Designing a minibinder against pyridoxine/pyridoxamine 5'-phosphate oxidase

This site on the Myxococcus xanthus enzyme posed a mixed chemical problem: hydrophobic side chains lay among lysines, arginines and an aspartate, so a binder had to cover nonpolar surface without stranding nearby charges. Every structure and binding outcome described here was computed, not measured.

Target sequence: MHTCRAPFMLHRVMIPPDPIQRFAELFERAKQAIAVDPNAMVVATVGDDGRPSARVVLLKDFDARGFVFYTNHESRKGREARAHPYAALCFYWQPLNEQVRVEGRVERVTDAEADAYFQSRARGSQVGAWASLQSQPLATREELEARVAEVEQKYAGQPVPRPPHWSGFRVVPDRIEFWHAQESRLHDRHVYLREDGGWRTQMLYP

Starting binder, 82 residues: GYTEEDLEEQAEIAKELLKVVQEKEDDEFTEIAEQFVRGFELRAENFGDDDDDFFDEDEIEKLFKKFEKLVRKIRKKYGDDQ

Predicted starting complex, target first:
């Protein structure tokens, strides 16, 4: 009597050894299932007092080097990430019952990478990055609009340069966990841990 | 650029669209319309928050363009009979 276990062997061989490739495939499914902001992720950073803070940002790029978002580096998350260069990311894709949790060190993207990304953005977004410096409250909407117009005039007829405080962070993962919700199931969590030249996998108990 | 009022206006249009697709009992478009309502409301309510690159004008522009396409699809499917 042959068993039904042979099919499970094929499925287990198909478990991707590369968590970035696994993320990429899952992210494509998320984009199909979620119309608005499938690239939204929580980023958690740590302050000087050891207390965490968190907020939603948008994933802008990823590859084997890690996960990238762009922000004002003088914001709270920017200051914390520069001073305490570790972060956690969490993607929650409810229609798929999937979470992806990423932990690792934070590095700045290169100036060349930030310039290239900035230049790829719509001109209005480029001007907005200058006009919204610090996101400090302005006295009136008219003052914000005047600042936008001033920036537009300053760079009229030429490319808008990237503001020095606007750049990207890369979370360089040393731990990536894939979590899938299932009722009454053990081993719903697959963890990838960075090691020399690759990744070690393990299952976590529920 | 986009203003808080622009986002609020789109949220109201999305709510009107949601009512239409709910009355038609179109579950797929209902879920999609609800996402746009929440997306525009989130951005309007937190407009100008510097602690979240979520409100990037480029991302807002993408949201507006996606919503415009949705509106056209729904109007094509359920066009005004009056």
């Amino acid at each position: 009597m042959h068993t039904c276990r042979a099919p499970f062997m094929l499925h287990r061989v198909m478990i991707p050894p590369d968590p970035i490739q696994r993320f990429a495939e899952l992210f494509e499914r998320a984009k199909q299932a979620i119309a608005v902001d499938p690239n939204a992720m929580v980023v958690a950073t740590v302050g000087d007092d050891g207390r965490p803070s968190a907020r939603v940002v948008l994933l802008k790029d990823f590859d084997a080097r890690g996960f990238v978002f762009y922000t004002n580096h003088e914001s709270r998350k920017g200051r914390e990430a520069r001073a305490h260069p570790y972060a956690a990311l969490c993607f929650y894709w409810q229609p798929l019952n999937e979470q992806v949790r990423v932990e690792g060190r934070v590095e700045r993207v290169t100036d060349a990478e930030a310039d290239a990304y900035f230049q790829s953005r719509a001109r209005g977004s480029q001007v907005g990055a200058w006009a919204s410096l610090q996101s400090q409250p302005l006295a009136t909407r008219e003052e914000l609009e005047a600042r936008v117009a001033e920036v537009e005039q300053k760079y009229a007829g030429q490319p808008v340069p990237r503001p020095p405080h606007w750049s990207g962070f890369r979370v360089v993962p040393d731990r990536i966990e894939f979590w899938h919700a299932q009722e009454s199931r053990l081993h719903d969590r697959h963890v990838y841990l960075r090691e020399d030249g690759g990744w070690r996998t393990q299952m976590l108990y529920p | 650029g986009y203003t808080e009022e622009d986002l609020e206006e789109q949220a109201e249009i999305a709510k009107e669209l949601l009512k239409v697709v709910q009355e038609k009992e179109d579950d797929e478009f209902t879920e999609i319309a609800e996402q746009f309502v929440r997306g525009f409301e989130l951005r309007a309510e937190n407009f100008g928050d510097d602690d979240d690159d979520f409100f990037d004008e480029d991302e807002i522009e993408k949201l507006f363009k996606k919503f415009e396409k949705l509106v056209r699809k729904i109007r094509k499917k359920y066009g005004d009979d009056q």

The binder met the target mainly through its second helix, its third helix and the loop between them. Each round applied binder replacements to the best design so far and was compared with it.

1. Glu57→Thr + Glu59→Trp + Leu63→Gln was predicted to be severely damaging. In helix 3, Glu57 had rested against the target's Gly124 and Ser125, Glu59 had covered its Leu58 and paired with its Lys60, and Leu63 had met its Val36. The variant could not be placed reliably, so losing a salt bridge and a hydrophobic contact was only a plausible explanation.

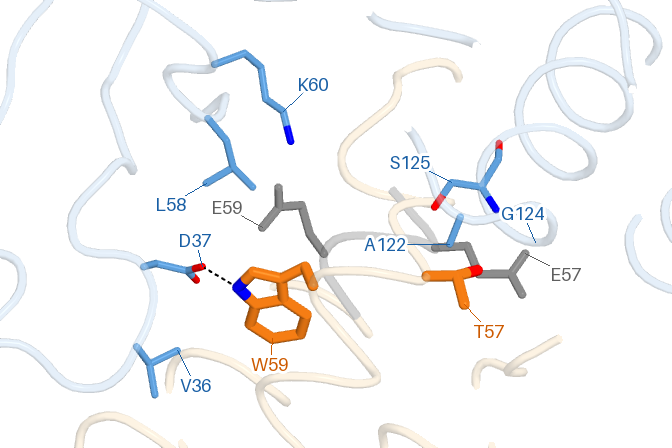
Glu59→Trp and Glu57→Thr near the target's Leu58, Lys60 and Ser125, with old side chains gray, new ones orange and target residues blue. Throughout, dashed lines are the polar contacts of just the one model drawn; only those that persist from model to model count as bonds in the text.

2. Asp51→Tyr + Glu57→Asp + Glu61→Lys was predicted to impair binding. The backbone of loop residue Asp51 had hydrogen-bonded to the target's Lys77, whereas tyrosine only grazed its Arg55. Asp57, a carbon shorter than glutamate, hardly reached the target's Gly124 and Ser125. Position 61 made no lasting contact either way.

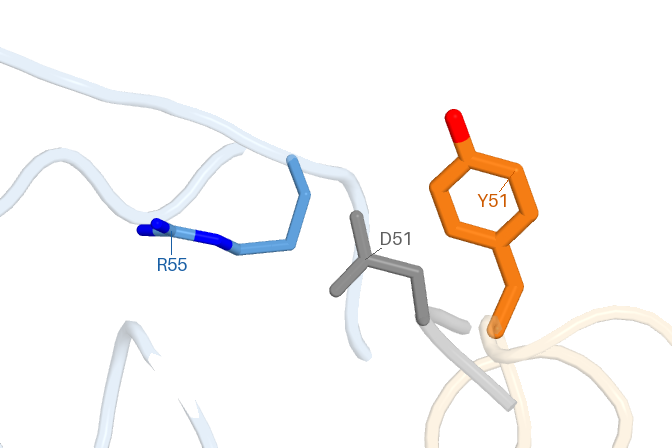
Asp51→Tyr by the target's Arg55, with the old binder laid onto the new pose.

3. For Asp51→Arg + Glu57→Asp + Leu63→Phe, the prediction was a large impairment. No trustworthy binding geometry emerged. Arginine may have been repelled near the target's Lys77, and phenylalanine may have fitted its Val36 less well than leucine, but neither effect could be separated from the shortening at 57.

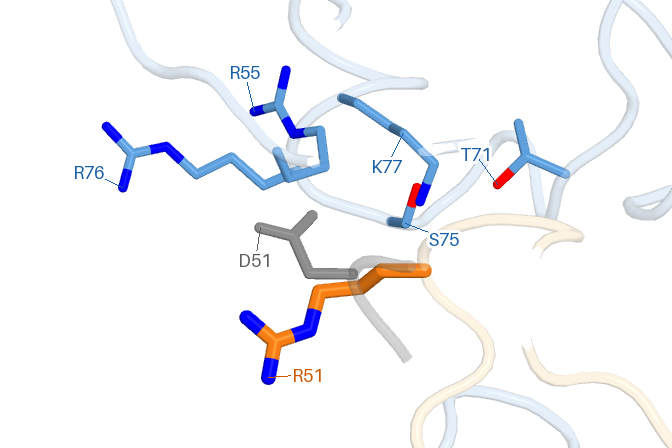
Asp51→Arg near the target's Arg55, Arg76 and Lys77, with the variant laid onto the earlier pose.

4. Glu5→Trp + Glu57→Asn + Lys66→Ile was predicted to be damaging. Asn57 only brushed the target's Ser125, again suggesting insufficient reach. Isoleucine, with no side-chain donor, lost the hydrogen bond from Lys66 to the backbone of the target's Ala35. Position 5, in helix 1, stayed out of the interface.

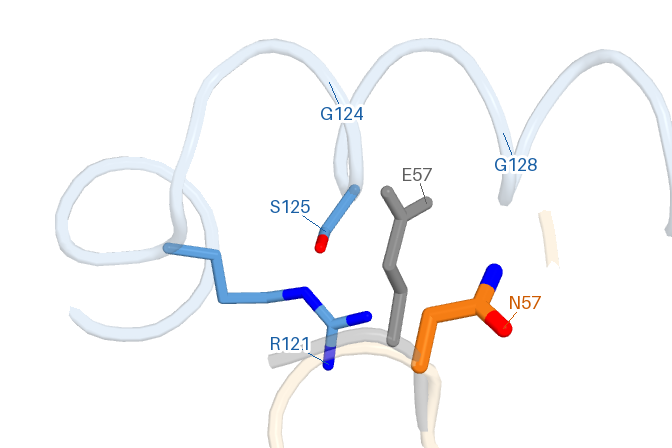
Glu57→Asn beside the target's Gly124 and Ser125.

5. Arg43→Tyr + Asp53→Tyr + Asp58→His was predicted to impair binding. Both tyrosines hydrogen-bonded to the target's Asp37, but its salt bridge with Arg43 in helix 2 was gone. Asp58 had contacted the target's Arg121 and Ser125; histidine bonded to the backbone of its Ser120 instead. The binder shifted, and although Asp56 gained polar partners, Phe54 left the target's Asp37 and Leu58. The new bonds apparently did not repay these losses.

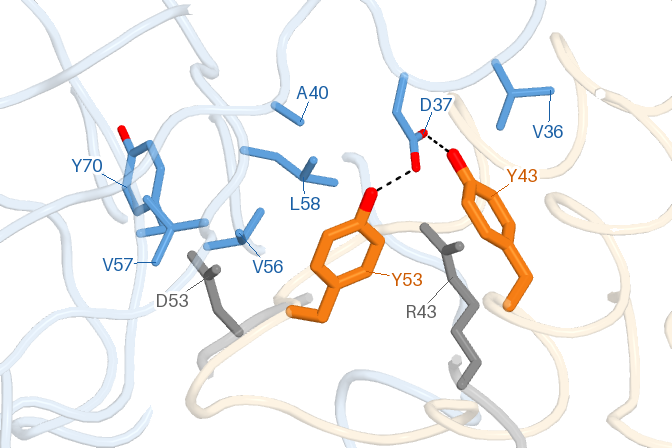
Asp53→Tyr and Arg43→Tyr around the target's Asp37, Val56 and Leu58.

6. With Phe36→Leu + Gly48→Phe + Glu59→Asp, binding was predicted to be greatly impaired. Leu36 kept the target's Val36 but lost its Ala35, and Asp59 kept the salt bridge to its Lys60 but no longer covered its Leu58. Phe48 reached the target's Arg141 and Leu144, and salt bridges formed elsewhere, yet these gains seemingly could not offset the thinner packing or the loss of a flexible loop glycine.

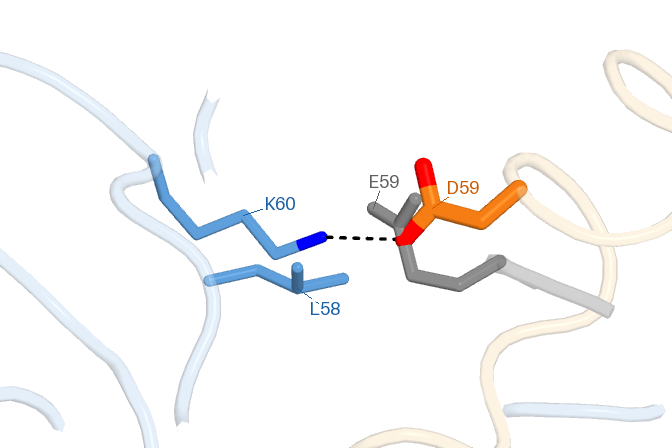
Glu59→Asp beside the target's Leu58 and Lys60.

7. Arg43→Glu + Asp50→Leu + Asp53→Ser was predicted to be highly damaging. The model found no dependable arrangement. Both loop aspartates had made only glancing contacts, so the likeliest culprit was the charge reversal at 43, which would face the target's Asp37 with another acid.

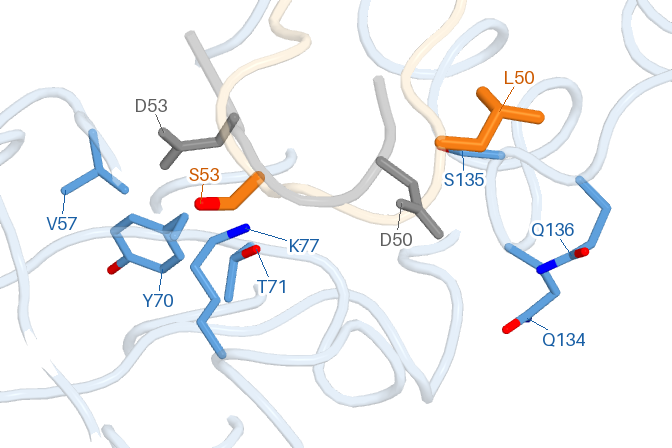
Asp50→Leu and Asp53→Ser near the target's Val57, Tyr70 and Ser135, with the variant laid onto the earlier pose.

8. Asp56→Lys + Glu59→Trp + Lys66→Arg was predicted to impair binding severely. Placement was again uncertain. The acids that had paired with the target's Arg121 and Lys60 were removed together, and Lys56 may have added repulsion. Whether Arg66 could still bond to the target's Ala35 remained unknown.

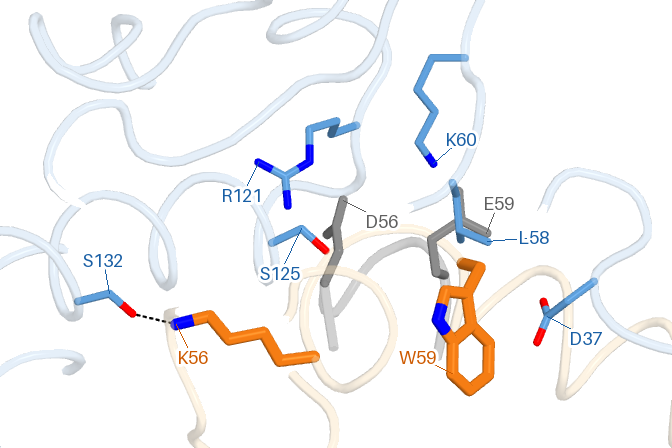
Glu59→Trp and Asp56→Lys near the target's Leu58, Lys60 and Arg121.

9. Ile32→Val + Asp56→Ala + Asp58→Glu was predicted to improve binding. Ala56 gave up the salt bridge to the target's Arg121, but Glu58 took it over while hydrogen-bonding to the target's Ser125 and Ala122 backbone. The extra methylene probably put the carboxylate within reach of these partners. Glu57 also gained contact with the target's Ala122, while position 32 still only skimmed its Ala35. All three replacements were carried forward.

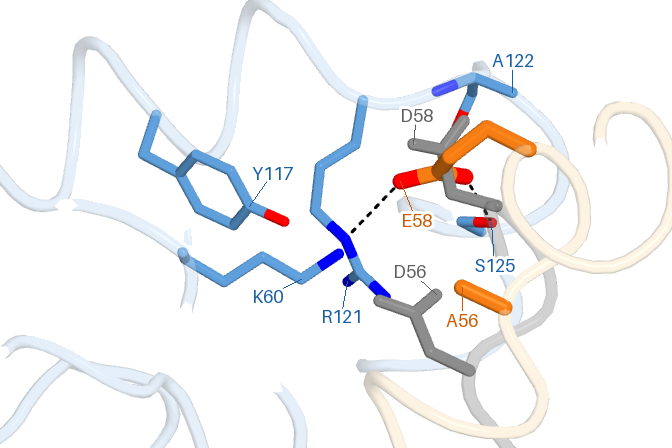
Asp58→Glu and Asp56→Ala by the target's Arg121, Ala122 and Ser125.

10. Glu31→Asn + Gln35→Glu was predicted to be advantageous. In helix 2, Glu35 kept glutamine's hydrogen bonds to the backbone of the target's Ala35 and Val36, and now lay against both residues. A carboxylate is a strong acceptor for backbone NH groups, which may explain the gain. Asn31 lost a faint contact with the target's Pro95, and Phe54 picked up its Val57. Both replacements were kept.

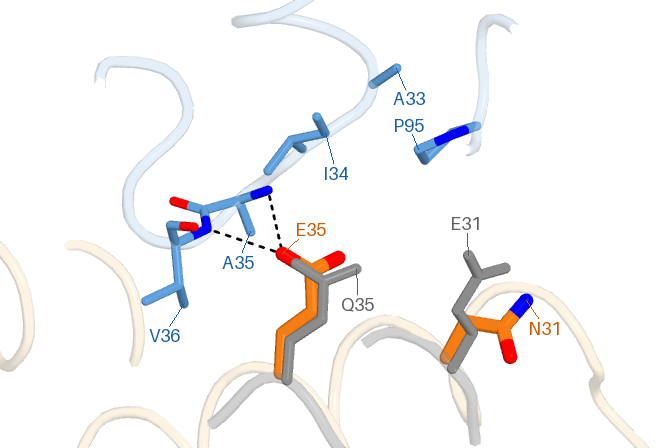
Gln35→Glu and Glu31→Asn near the target's Ala35, Val36 and Pro95.

11. Asp53→Pro + Phe54→Tyr + Glu57→Met was predicted to be tolerated, with little net change. By now Asp53 had salt bridges to the target's Lys60 and Arg121; proline traded them for packing against its Lys60, Tyr70, Tyr117 and Trp166. Tyr54 still covered the target's Val56 and Leu58, and Met57 retained only a main-chain bond to its Ser125. Gains and losses apparently balanced, and nothing was adopted.

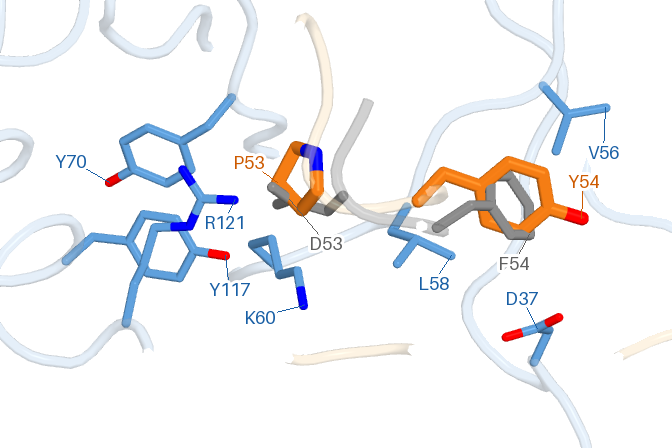
Asp53→Pro and Phe54→Tyr among the target's Val56, Leu58, Tyr70 and Tyr117.

12. Glu4→Asp + Asp50→His + Glu58→Met was predicted to be very damaging. Methionine could not reproduce the salt bridge and hydrogen bonds of Glu58, and scarcely met the target's Ala122 and Ser125. Neighboring Glu57 lost contacts too. His50 preserved contact with the target's Gly128 and Asp4 gained a salt bridge to its Arg141, leaving the lost carboxylate as the most probable cause.

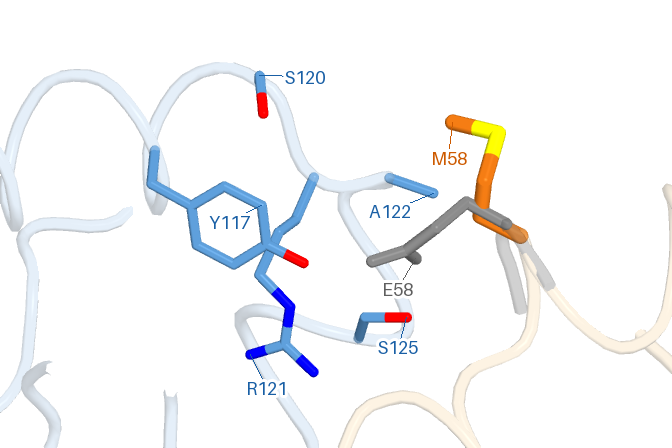
Glu58→Met by the target's Arg121, Ala122 and Ser125.

13. Asp50→Ala + Asp52→Ser + Asp53→Glu, all in the loop, was predicted to leave binding about the same. Glu53 preserved the salt bridges to the target's Lys60 and Arg121 and the hydrogen bond to its Tyr117. Ala50 loosened contact with the target's Gly128, and Ser52 shed only marginal contacts, suggesting those two charges were dispensable. The best design so far stood.

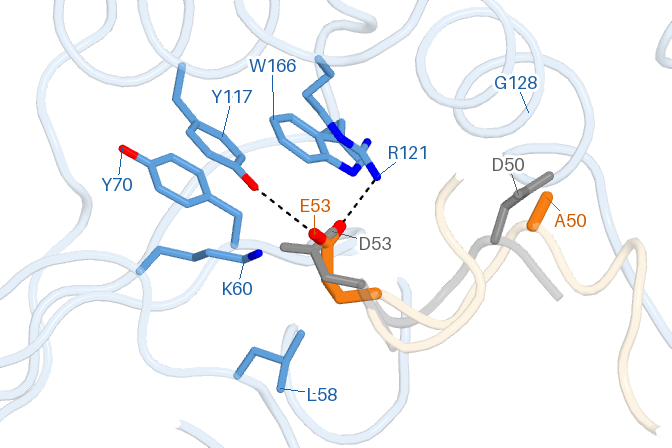
Asp53→Glu and Asp50→Ala near the target's Lys60, Tyr117, Arg121 and Gly128.

14. For Asp53→Glu + Ala56→Val + Glu57→Thr, a steep impairment was predicted. Glu53 kept its polar partners, as in round 13, pointing suspicion at the other replacements. The binder's Val56 added no contact, Thr57 lost the target's Ala122 and Gly124, and Glu58 lost its salt bridge to the target's Arg121. Adjacent beta-branched residues may have distorted the start of helix 3.

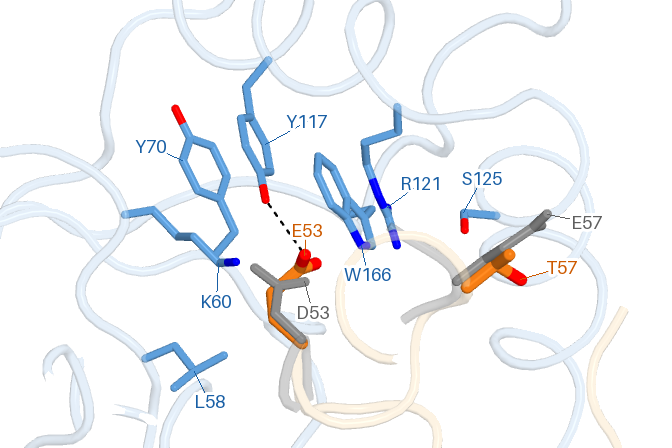
Asp53→Glu and Glu57→Thr near the target's Lys60, Arg121 and Ser125.

15. Glu35→Met + Arg43→His was predicted to be strongly damaging. Met35 lost the hydrogen bonds to the backbone of the target's Ala35 and Val36. Histidine, shorter and mostly neutral, no longer engaged the target's Asp37, and Phe54 lost that residue and Ala40 as well. Helix 2 had seemingly lost its polar anchors, though their separate contributions were unresolved.

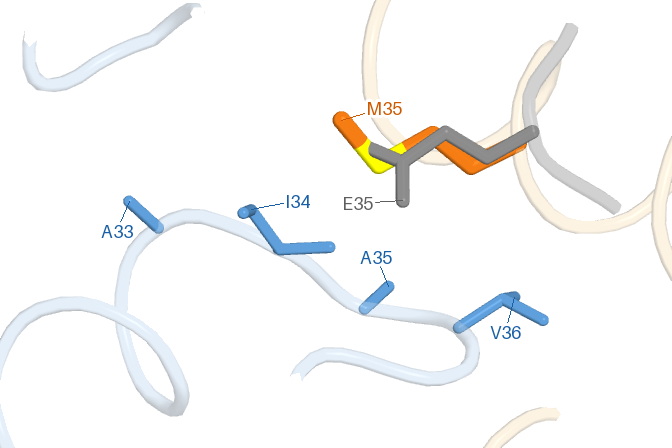
Glu35→Met beside the target's Ile34, Ala35 and Val36.

16. Glu25→Lys + Asp50→Pro + Asp52→Ser was predicted to improve binding. Pro50 rested against the target's Ser132, whereas aspartate had met its Gly128. Lys25 and Ser52 made no persistent contact. Asp53 exchanged its salt bridges for a hydrogen bond to the backbone of the target's Leu58. The contacts did not clearly explain the gain, though proline may have stiffened the loop. All three replacements were kept.

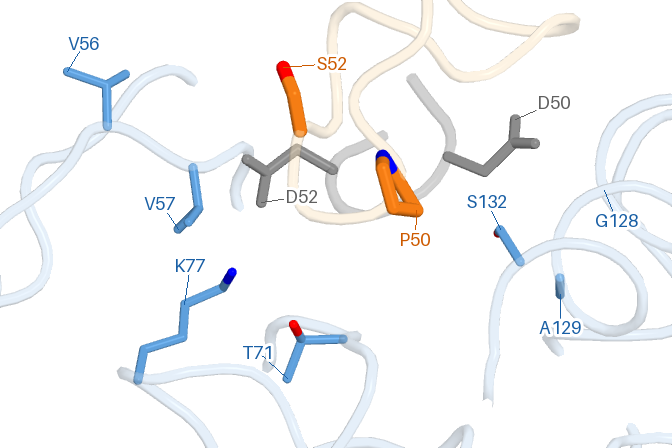
Asp50→Pro and Asp52→Ser near the target's Lys77, Gly128 and Ser132.

The best design overall combined rounds 9, 10 and 16. It had a confidently modelled interface and was predicted to bind far better than the start.

Final binder: GYTEEDLEEQAEIAKELLKVVQEKKDDEFTNVAEEFVRGFELRAENFGDPDSDFFAEEEIEKLFKKFEKLVRKIRKKYGDDQ

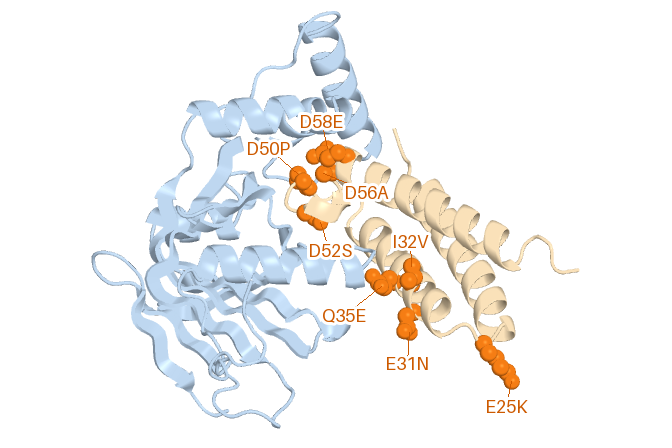
The final complex, with the target pale blue, the binder pale orange and side chains that differ from the start as orange spheres.

Because replacements always came in groups, preferences at single positions remained inferences. The predictions favored long acidic side chains on the binder: Glu35 against the backbone of the target's Ala35 and Val36, Glu58 against its Arg121, Ala122 and Ser125, and Glu59 across its Leu58 and Lys60. They also favored keeping Arg43 opposite the target's Asp37 and Lys66 at its Ala35 backbone. Hydrophobic cover came from the binder's Phe36 and Leu63 around the target's Val36, and from an aromatic ring at 54 over its Val56 and Leu58.

Binder position 57 appeared to need a long, unbranched side chain, either glutamate or methionine. The loop was more forgiving, accepting proline or alanine at 50, serine at 52, aspartate, glutamate or proline at 53, and alanine at 56 alongside Glu58. The predictions argued against shortening 57 or 59, beta-branching at 56 and 57, removing the positive charge at 43, and putting bulky or nonpolar residues in place of the glutamates at 35, 58 and 59.